The target is NADH dehydrogenase [ubiquinone] 1 alpha subcomplex subunit 2 from Obtectomera: MSVRLGGALKELRIHLCQTSKQSAGVREFIQKNYVNIKKENPNFPILIRECSGIQPRVWARYDKGVESSTPLTNLGANDVLSAIKQLIK

The starting binder is a nanobody, numbered sequentially along its chain: QVQLVESGGGLVQAGGSLKVSCAASGRTISDYSMAWFRQAPGKEREFVSGINYRGNTDYADSVKGRFTISRDNTKNTVSLQMDSLKPEDTAVYYCAARRRFIVPYLFPDEVQYWGQGTQVTVSS

Predicted starting complex, target first:
């Protein structure tokens, strides 16, 4: 499974809780995919922050400071991947 | 504000064992993911083993089954037990720390603090 980052997309930020049920799919997504995505995109900034009690969300920053985000709450790992792919386009 | 000091390096014969240790100061390592990297002359610094804040571990394929990473949060240390050493394990070994993360594998650009390194030389 390949995820190509770059072009107009300049940065991804992912926030999640280490323990909550609401972040379980995001944790699974990261555990399964992060290393491969990082290896495929070594110069692309992926900023992951684990904070107690937060609802998970992904933020994308594009050219000219434009930002978008989408909640990841209660999504399964495959749906998390899909949500991120929508931000990549 | 985290200082990392490696120790325990030295000369060892192939097939032998050696343990390197990393003492941390400034902050407790309990909130950090820790790793060992190594760098042989003329080569890029490479990931050897990691242990995250929850105790989950990862190892480079080249050392899996021979090396064991461990942490002791009360002594503020991380250690790497290296068994069945080979000449290709010869390198400077660096302790590394980053803000806690659920993936125990670390990339060099994620490292917040590096140690000074300790030399391990494996002779045939």

The site spans the target's helical residues Arg27, Ile30, Gln31, Tyr34, Val35, Lys38 and Lys39, strand residues Ile48 and Glu50, and loop residues Gln18 and Thr19. The binder meets it mainly through its CDR3 loop, with help from CDR2. All structures and binding effects here come from computational prediction, not laboratory tests.

## Trial 1: positions 53, 100 and 102

What is the impact of isoleucine in place of Tyr53 in CDR2, with leucine in place of both Arg100 and Ile102 in CDR3? Predicted binding strength falls sharply. Leu102 keeps isoleucine's contacts, and position 100 still only grazes the target. Ile53, lacking a hydroxyl, loses the hydrogen bond to target Glu50, a plausible cause.

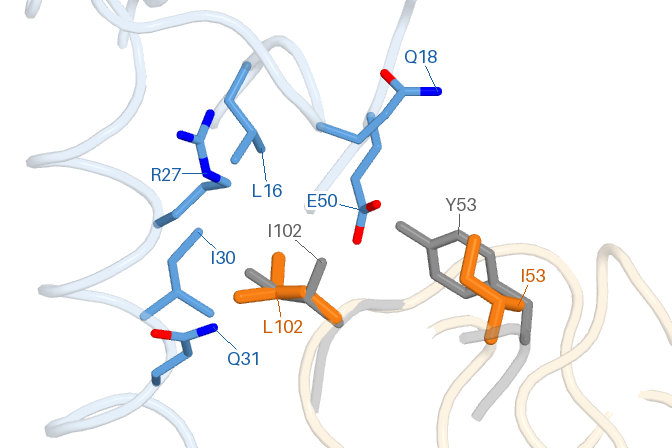
Leucine replaces Ile102 and isoleucine replaces Tyr53 near target Ile30 and Glu50, with old side chains gray, new ones orange and target residues blue. The close-ups each come from a single predicted structure, whose polar contacts are dashed; only those that persist from model to model count as bonds in the text.

## Trial 2: positions 53 and 102

Is asparagine in place of Tyr53, with valine in place of Ile102, a gain or a loss? Seemingly a loss, by prediction. Asn53 gives up the bond to target Glu50 and only brushes Gln18. Val102 keeps its backbone hydrogen bond to Glu50 but stops packing against that residue and Arg27. Both replacements may be too short.

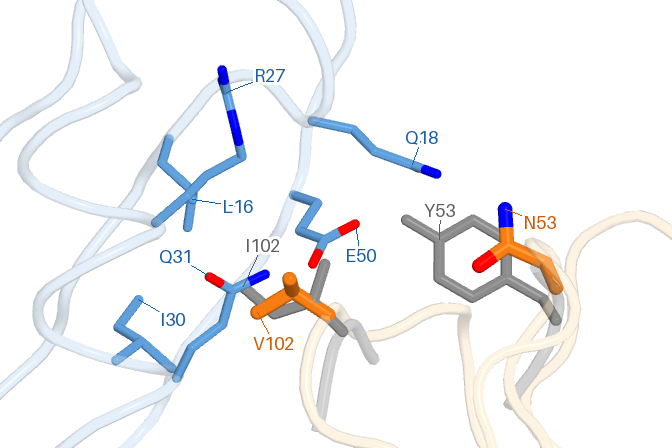
Valine replaces Ile102 and asparagine replaces Tyr53 near target Gln18, Arg27 and Glu50.

## Trial 3: position 103

In which direction does alanine in place of Val103 in CDR3 push predicted binding? Steeply downward. Valine rests against target Ile30 and Tyr34, and with alanine the binder cannot be placed reliably. This design seems to need that hydrophobic contact.

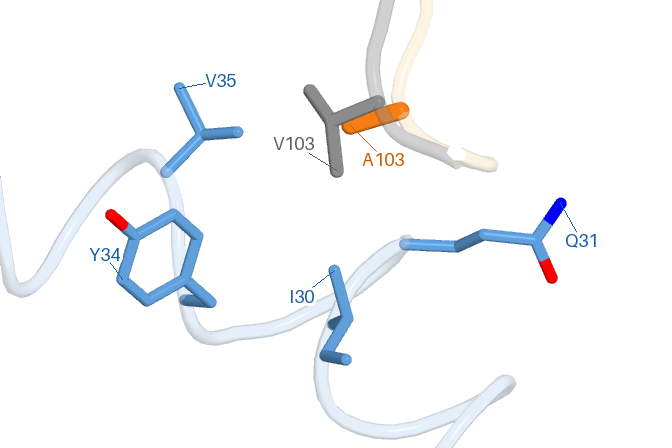
Alanine replaces Val103 beside target Ile30 and Tyr34.

## Trial 4: positions 100, 103 and 112

Do leucine in place of Arg100, alanine in place of Val103 and aspartate in place of Gln112, all in CDR3, improve binding? Yes, the prediction improves, and this becomes the running best. Leu100 settles against target Gln18 and Glu50, which arginine only skimmed. Ala103 touches the helix lightly, and position 112 still has no lasting contact.

In CDR2, Tyr53 now also leans on target Glu50 and Asn56 hydrogen-bonds to Gln31, though Arg54 nears the like-charged Arg27. Alanine's effect evidently depends on the changes accompanying it.

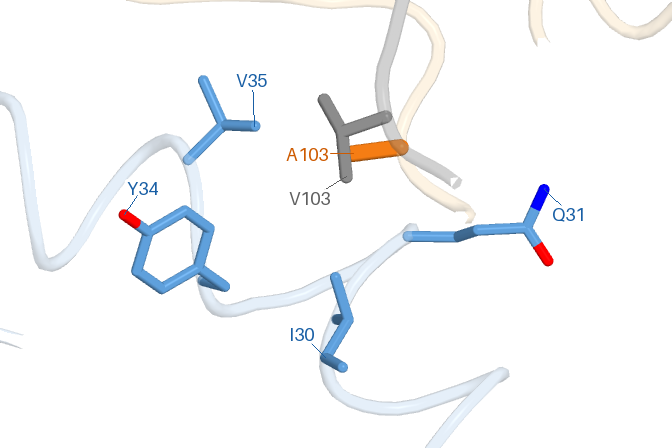
Alanine replaces Val103 near target Ile30, Gln31 and Val35.

## Trial 5: position 109

How does glycine in place of Asp109 in CDR3 affect binding? Predicted strength drops greatly. Aspartate forms a salt bridge with target Lys38, while glycine makes no stable contact. The charge pair probably anchors this part of the loop, and glycine's flexibility may add to the cost.

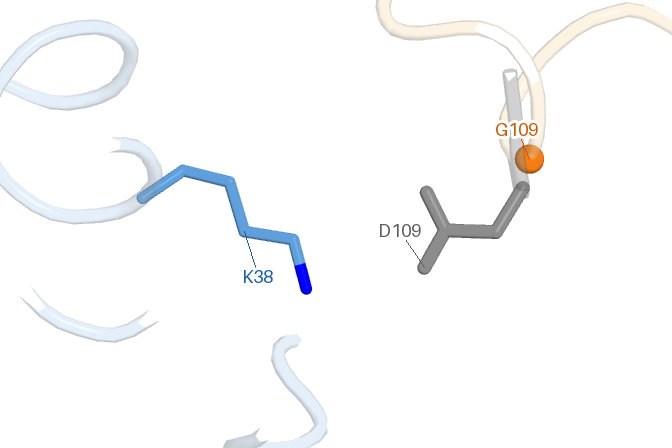
Glycine replaces Asp109 near target Lys38.

## Trial 6: positions 53, 56 and 102

Would you call leucine in place of Tyr53, histidine in place of Asn56 and valine in place of Ile102 a gain or a loss? A heavy predicted loss. No dependable binding arrangement emerges. The original residues hydrogen-bond to target Glu50 and Gln31 and cover Ile30, so any of the changes could be responsible.

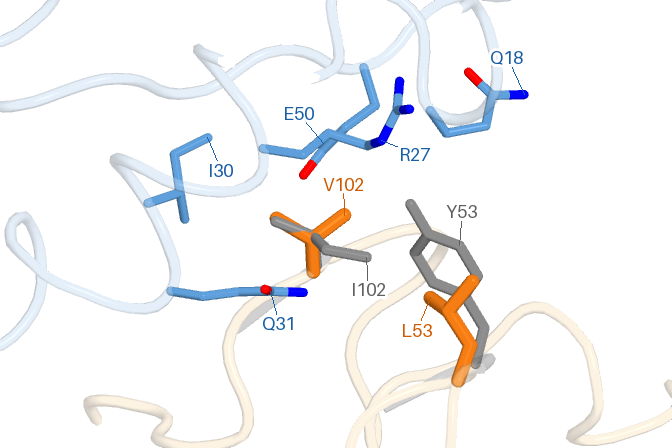
Valine replaces Ile102 and leucine replaces Tyr53 near target Ile30, Gln31 and Glu50.

## Trial 7: positions 31, 100 and 103

Which way do asparagine in place of Asp31 in CDR1, arginine in place of Leu100 and isoleucine in place of Ala103 move predicted binding? Far downward. Position 31 stays out of steady contact, and Ile103 presses against target Ile30 and Gln31. Arg100, however, only grazes the target, Tyr53 stops packing against Glu50, and Arg54 loses a hydrogen bond to the Gln18 backbone. Closer helix contact apparently cannot compensate.

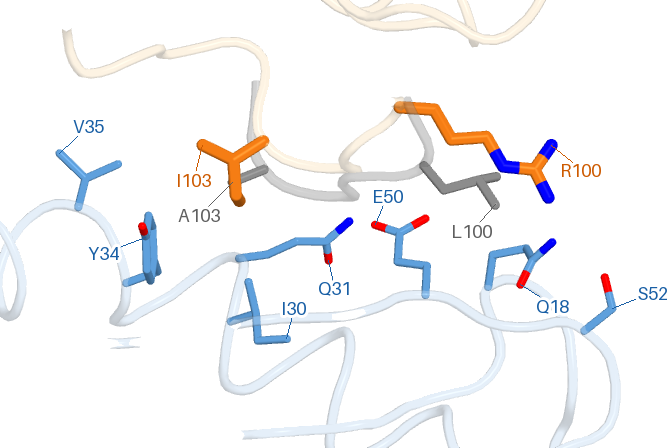
Isoleucine replaces Ala103 and arginine replaces Leu100 near target Gln18, Ile30, Gln31 and Glu50.

## Trial 8: positions 105 and 107

Is leucine in place of Tyr105, with glutamine in place of Phe107, an improvement? No, a major predicted regression. The binder's position becomes uncertain. Both CDR3 rings lie against target Val35 and Lys39, and Phe107 also meets Lys38. A ring can cover a lysine's hydrocarbon stem, so removing both may sacrifice too much packing.

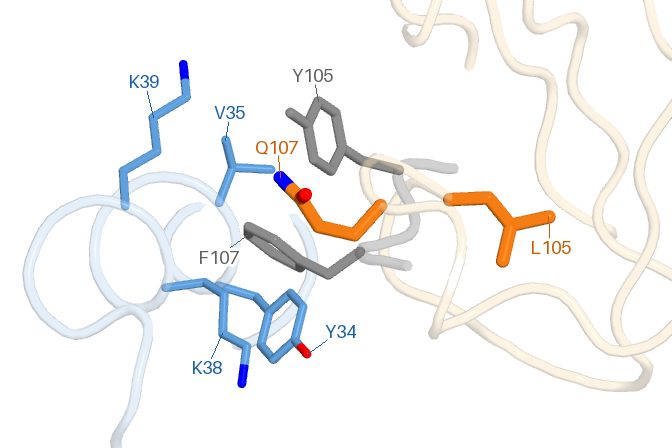
Glutamine replaces Phe107 and leucine replaces Tyr105 near target Val35, Lys38 and Lys39.

## Trial 9: position 100

What does arginine in place of Leu100 do by itself? Predicted binding strength decreases markedly. Arginine lies against target Glu50 without forming a salt bridge, and no longer packs against Gln18. This isolates leucine's value and suggests that fit matters more here than opposite charge.

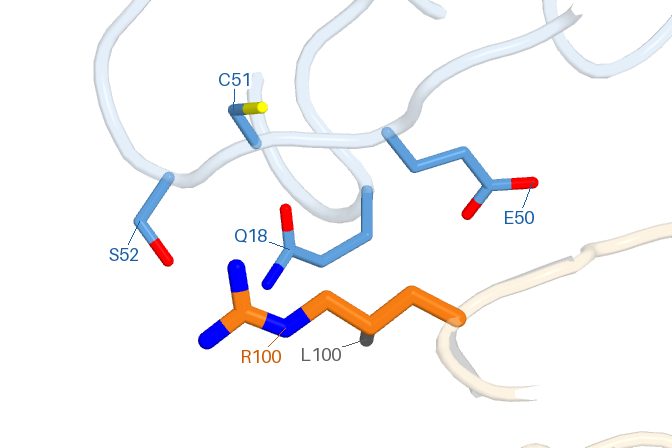
Arginine replaces Leu100 near target Gln18 and Glu50.

## Trial 10: positions 101, 103 and 105

Do tyrosine in place of Phe101, phenylalanine in place of Ala103 and leucine in place of Tyr105 add up to a gain or a loss? A large loss, as modelled. The complex has no trustworthy arrangement. Phe101, in CDR3, sits against target Tyr34 and Ile48, where a hydroxyl might fit poorly, and a ring at 103 might crowd the helix. Neither idea is tested separately.

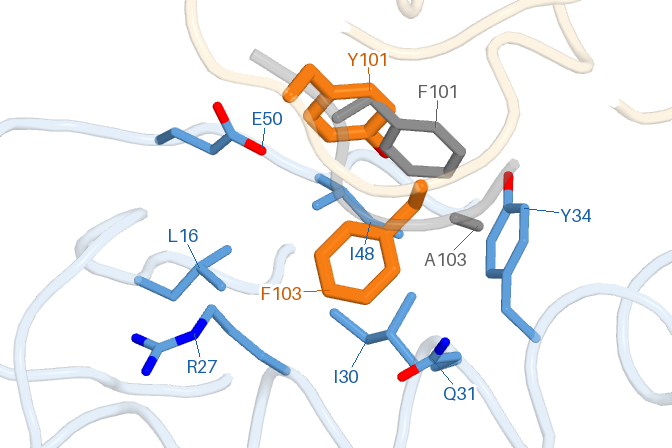
Phenylalanine replaces Ala103 and tyrosine replaces Phe101 near target Ile30, Tyr34 and Ile48.

## Trial 11: positions 102 and 109

Where do methionine in place of Ile102 and asparagine in place of Asp109 send predicted binding? Sharply downward. The binder finds no reliable placement. Neutral asparagine cannot keep the salt bridge to target Lys38, and flexible methionine may fit less snugly against Arg27, Ile30 and Gln31.

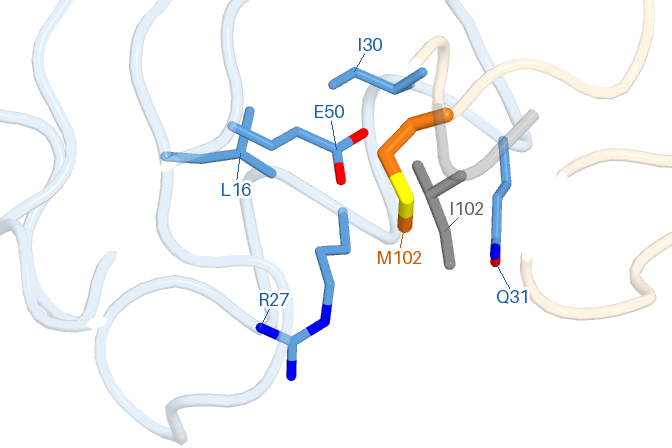
Methionine replaces Ile102 near target Arg27, Ile30 and Gln31.

## Trial 12: position 105

Does arginine in place of Tyr105 improve binding? Yes, a predicted improvement, and the new running best. Arginine keeps the contact with target Val35, although its positive charge sits near Lys39. Elsewhere, Ile102 gains packing against target Glu50, Ala103 against Tyr34 and Pro104 against Gln31. The benefit may come from better seating of the whole loop.

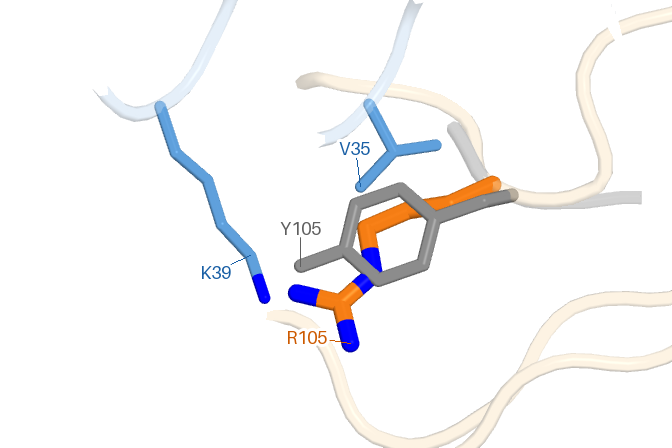
Arginine replaces Tyr105 beside target Val35 and Lys39.

## Trial 13: positions 58, 100 and 105

What follows from glutamate in place of Asp58 in CDR2, isoleucine in place of Leu100 and leucine in place of Arg105? Predicted strength falls a long way. Asp58 only brushes target Val35, whereas Leu100 rests on Gln18 and Glu50 and Arg105 on Val35. The variant's placement is too uncertain to show which change matters.

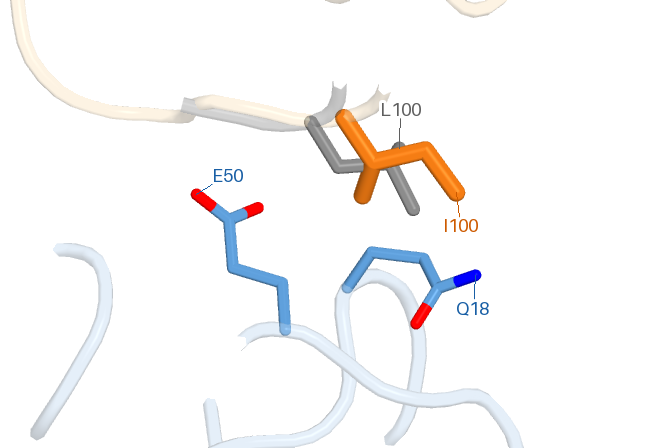
Isoleucine replaces Leu100 near target Gln18 and Glu50.

## Trial 14: position 100

Is isoleucine in place of Leu100, alone, a gain or a loss? Seemingly a large loss, the prediction says. Isoleucine still meets target Gln18 and Glu50, but Tyr53 loses packing against Glu50, Ile102 against Arg27 and Phe107 against Tyr34. Branching closer to the backbone may shift the loop enough to disturb these contacts.

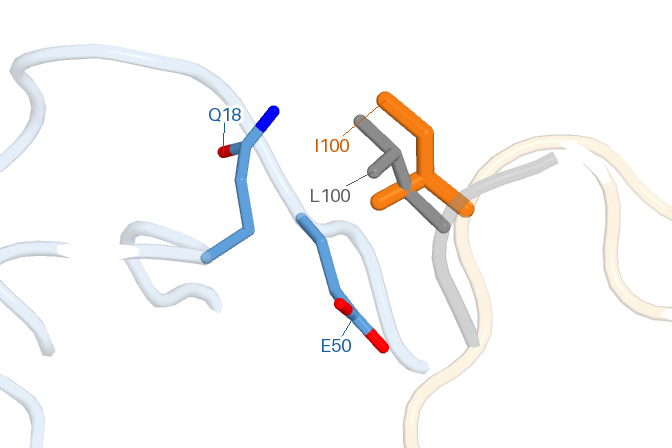
Isoleucine takes the place of Leu100 against target Gln18 and Glu50.

## Trial 15: positions 102, 103 and 110

In which direction do leucine in place of Ile102, valine in place of Ala103 and glutamine in place of Glu110 in CDR3 push predicted binding? Far downward. Each keeps its predecessor's contacts, and Val103 adds target Ile30. Yet Asn56 and Pro104 lose their hold on target Gln31, and Leu100 on Gln18. Even conservative changes can apparently unsettle the wider interface.

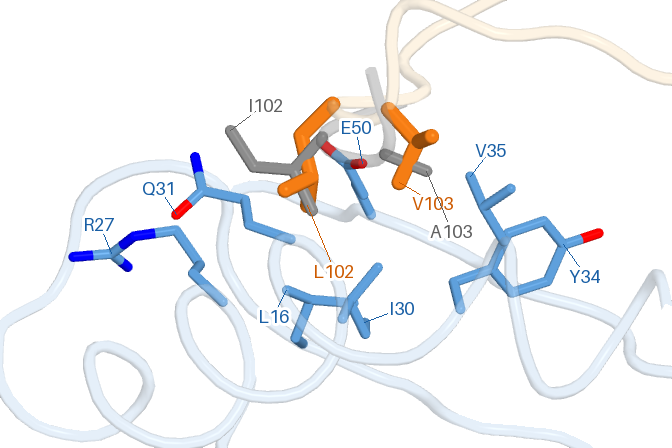
Leucine replaces Ile102 and valine replaces Ala103 near target Ile30, Gln31 and Tyr34.

## Trial 16: positions 100, 101 and 107

Are threonine in place of Leu100, tyrosine in place of Phe101 and leucine in place of Phe107 an improvement? No, a severe predicted regression. No convincing bound arrangement appears. Both phenylalanines contact target Tyr34 and Leu100 meets Gln18 and Glu50, so smaller or more polar replacements may weaken several supports at once.

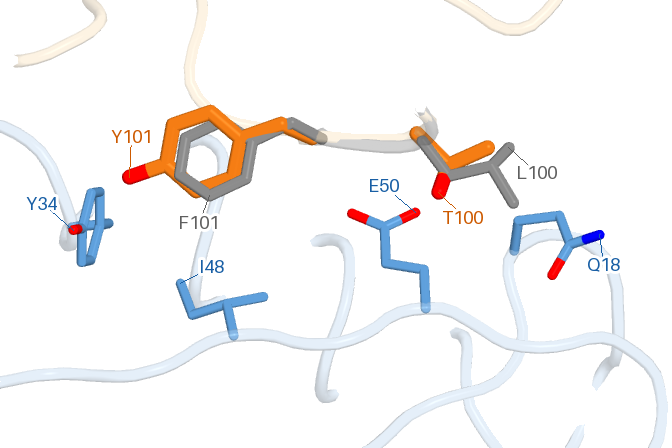
Tyrosine replaces Phe101 and threonine replaces Leu100 near target Gln18, Tyr34, Ile48 and Glu50, with the variant laid onto the earlier design's pose.

## Trial 17: position 102

What is the effect of phenylalanine in place of Ile102? Predicted binding weakens greatly. The backbone bond to target Glu50 survives, as does contact with Arg27, but packing against Ile30, Gln31 and Glu50 disappears. Leu100, Pro104 and Phe107 also lose contacts. The ring seems the wrong shape for this space.

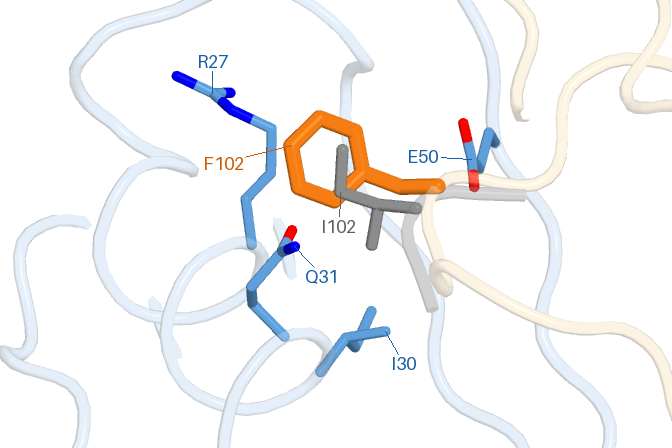
Phenylalanine replaces Ile102 near target Arg27, Ile30, Gln31 and Glu50.

## Trial 18: position 105

Would you expect a gain or a loss from glutamate in place of Arg105? The prediction is a large loss. Glutamate keeps the contact with target Val35 and turns a like-charge encounter with Lys39 into a salt bridge. That looks favorable, so these contacts do not explain the result.

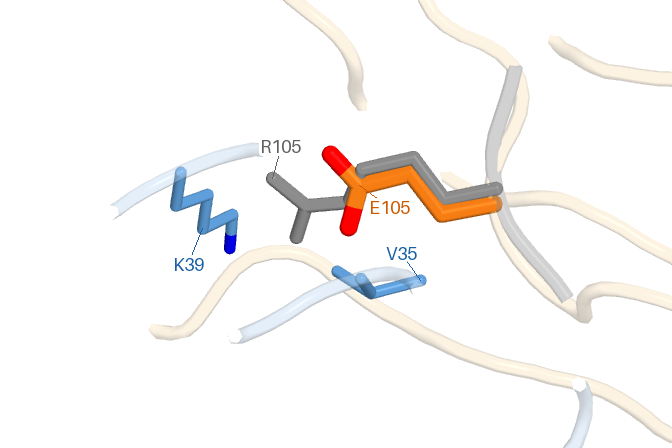
Glutamate replaces Arg105 beside target Val35 and Lys39.

## Trial 19: positions 108 and 110

Which way do glutamate in place of Pro108 and aspartate in place of Glu110, both in CDR3, move predicted binding? Upward, giving a new running best. Position 108 has no lasting target contact either way, and Asp110 lies against and hydrogen-bonds to target Tyr34 just as glutamate does. The contacts leave the gain unexplained, and neither change can be credited alone.

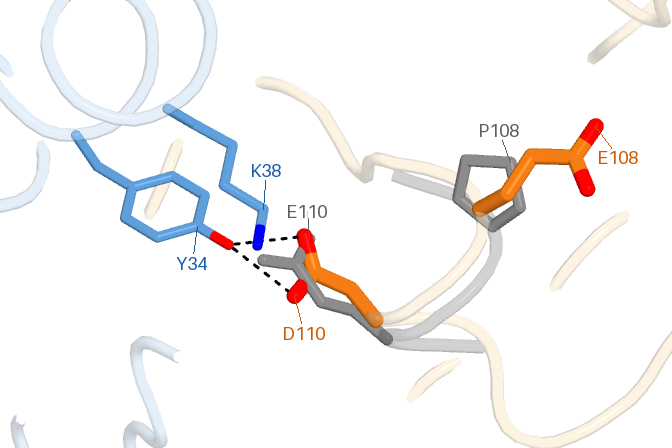
Aspartate replaces Glu110 and glutamate replaces Pro108 near target Tyr34 and Lys38.

## What this target wants

The best design overall carries Leu100, Ala103, Arg105, Glu108, Asp110 and Asp112. Its interface is confidently modelled, and its predicted binding is far better than the starting binder's: QVQLVESGGGLVQAGGSLKVSCAASGRTISDYSMAWFRQAPGKEREFVSGINYRGNTDYADSVKGRFTISRDNTKNTVSLQMDSLKPEDTAVYYCAARRLFIAPRLFEDDVDYWGQGTQVTVSS

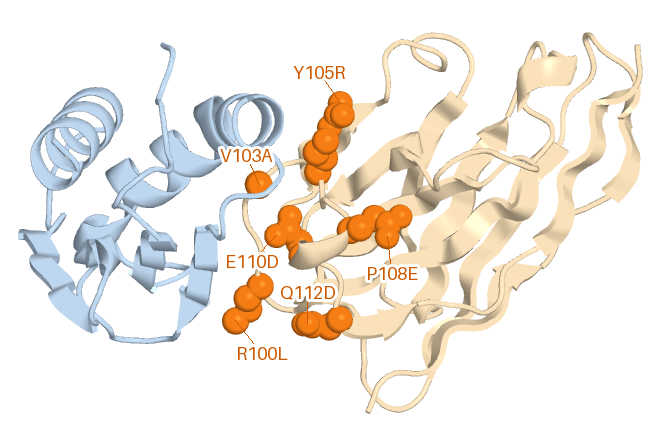
The final complex shows the target in pale blue, the binder in pale orange and side chains that differ from the start as orange spheres.

The predictions favor a closely fitted, largely hydrophobic CDR3. The clearest preferences are leucine at 100 against target Gln18 and Glu50, isoleucine at 102 against Arg27, Ile30, Gln31 and Glu50, and aspartate at 109 paired with Lys38. Arginine is preferred at 105, over target Val35, despite nearby Lys39. Alanine suits 103, but only alongside other changes, notably Leu100.

The favored design also keeps Phe101 against target Tyr34 and Ile48, and Phe107 across Tyr34, Val35, Lys38 and Lys39, though neither is tested alone. Hydrogen bonds surround this core, from binder Tyr53 to Glu50, Asn56 to Gln31 and Asp110 to Tyr34, and from binder Arg54 and Arg98 to the backbones of Gln18 and Ile48.

The predictions argue against arginine or isoleucine at 100, phenylalanine at 102, glycine at 109 and glutamate at 105. On this surface, neither a similar side chain nor an opposite charge guarantees a better modelled fit.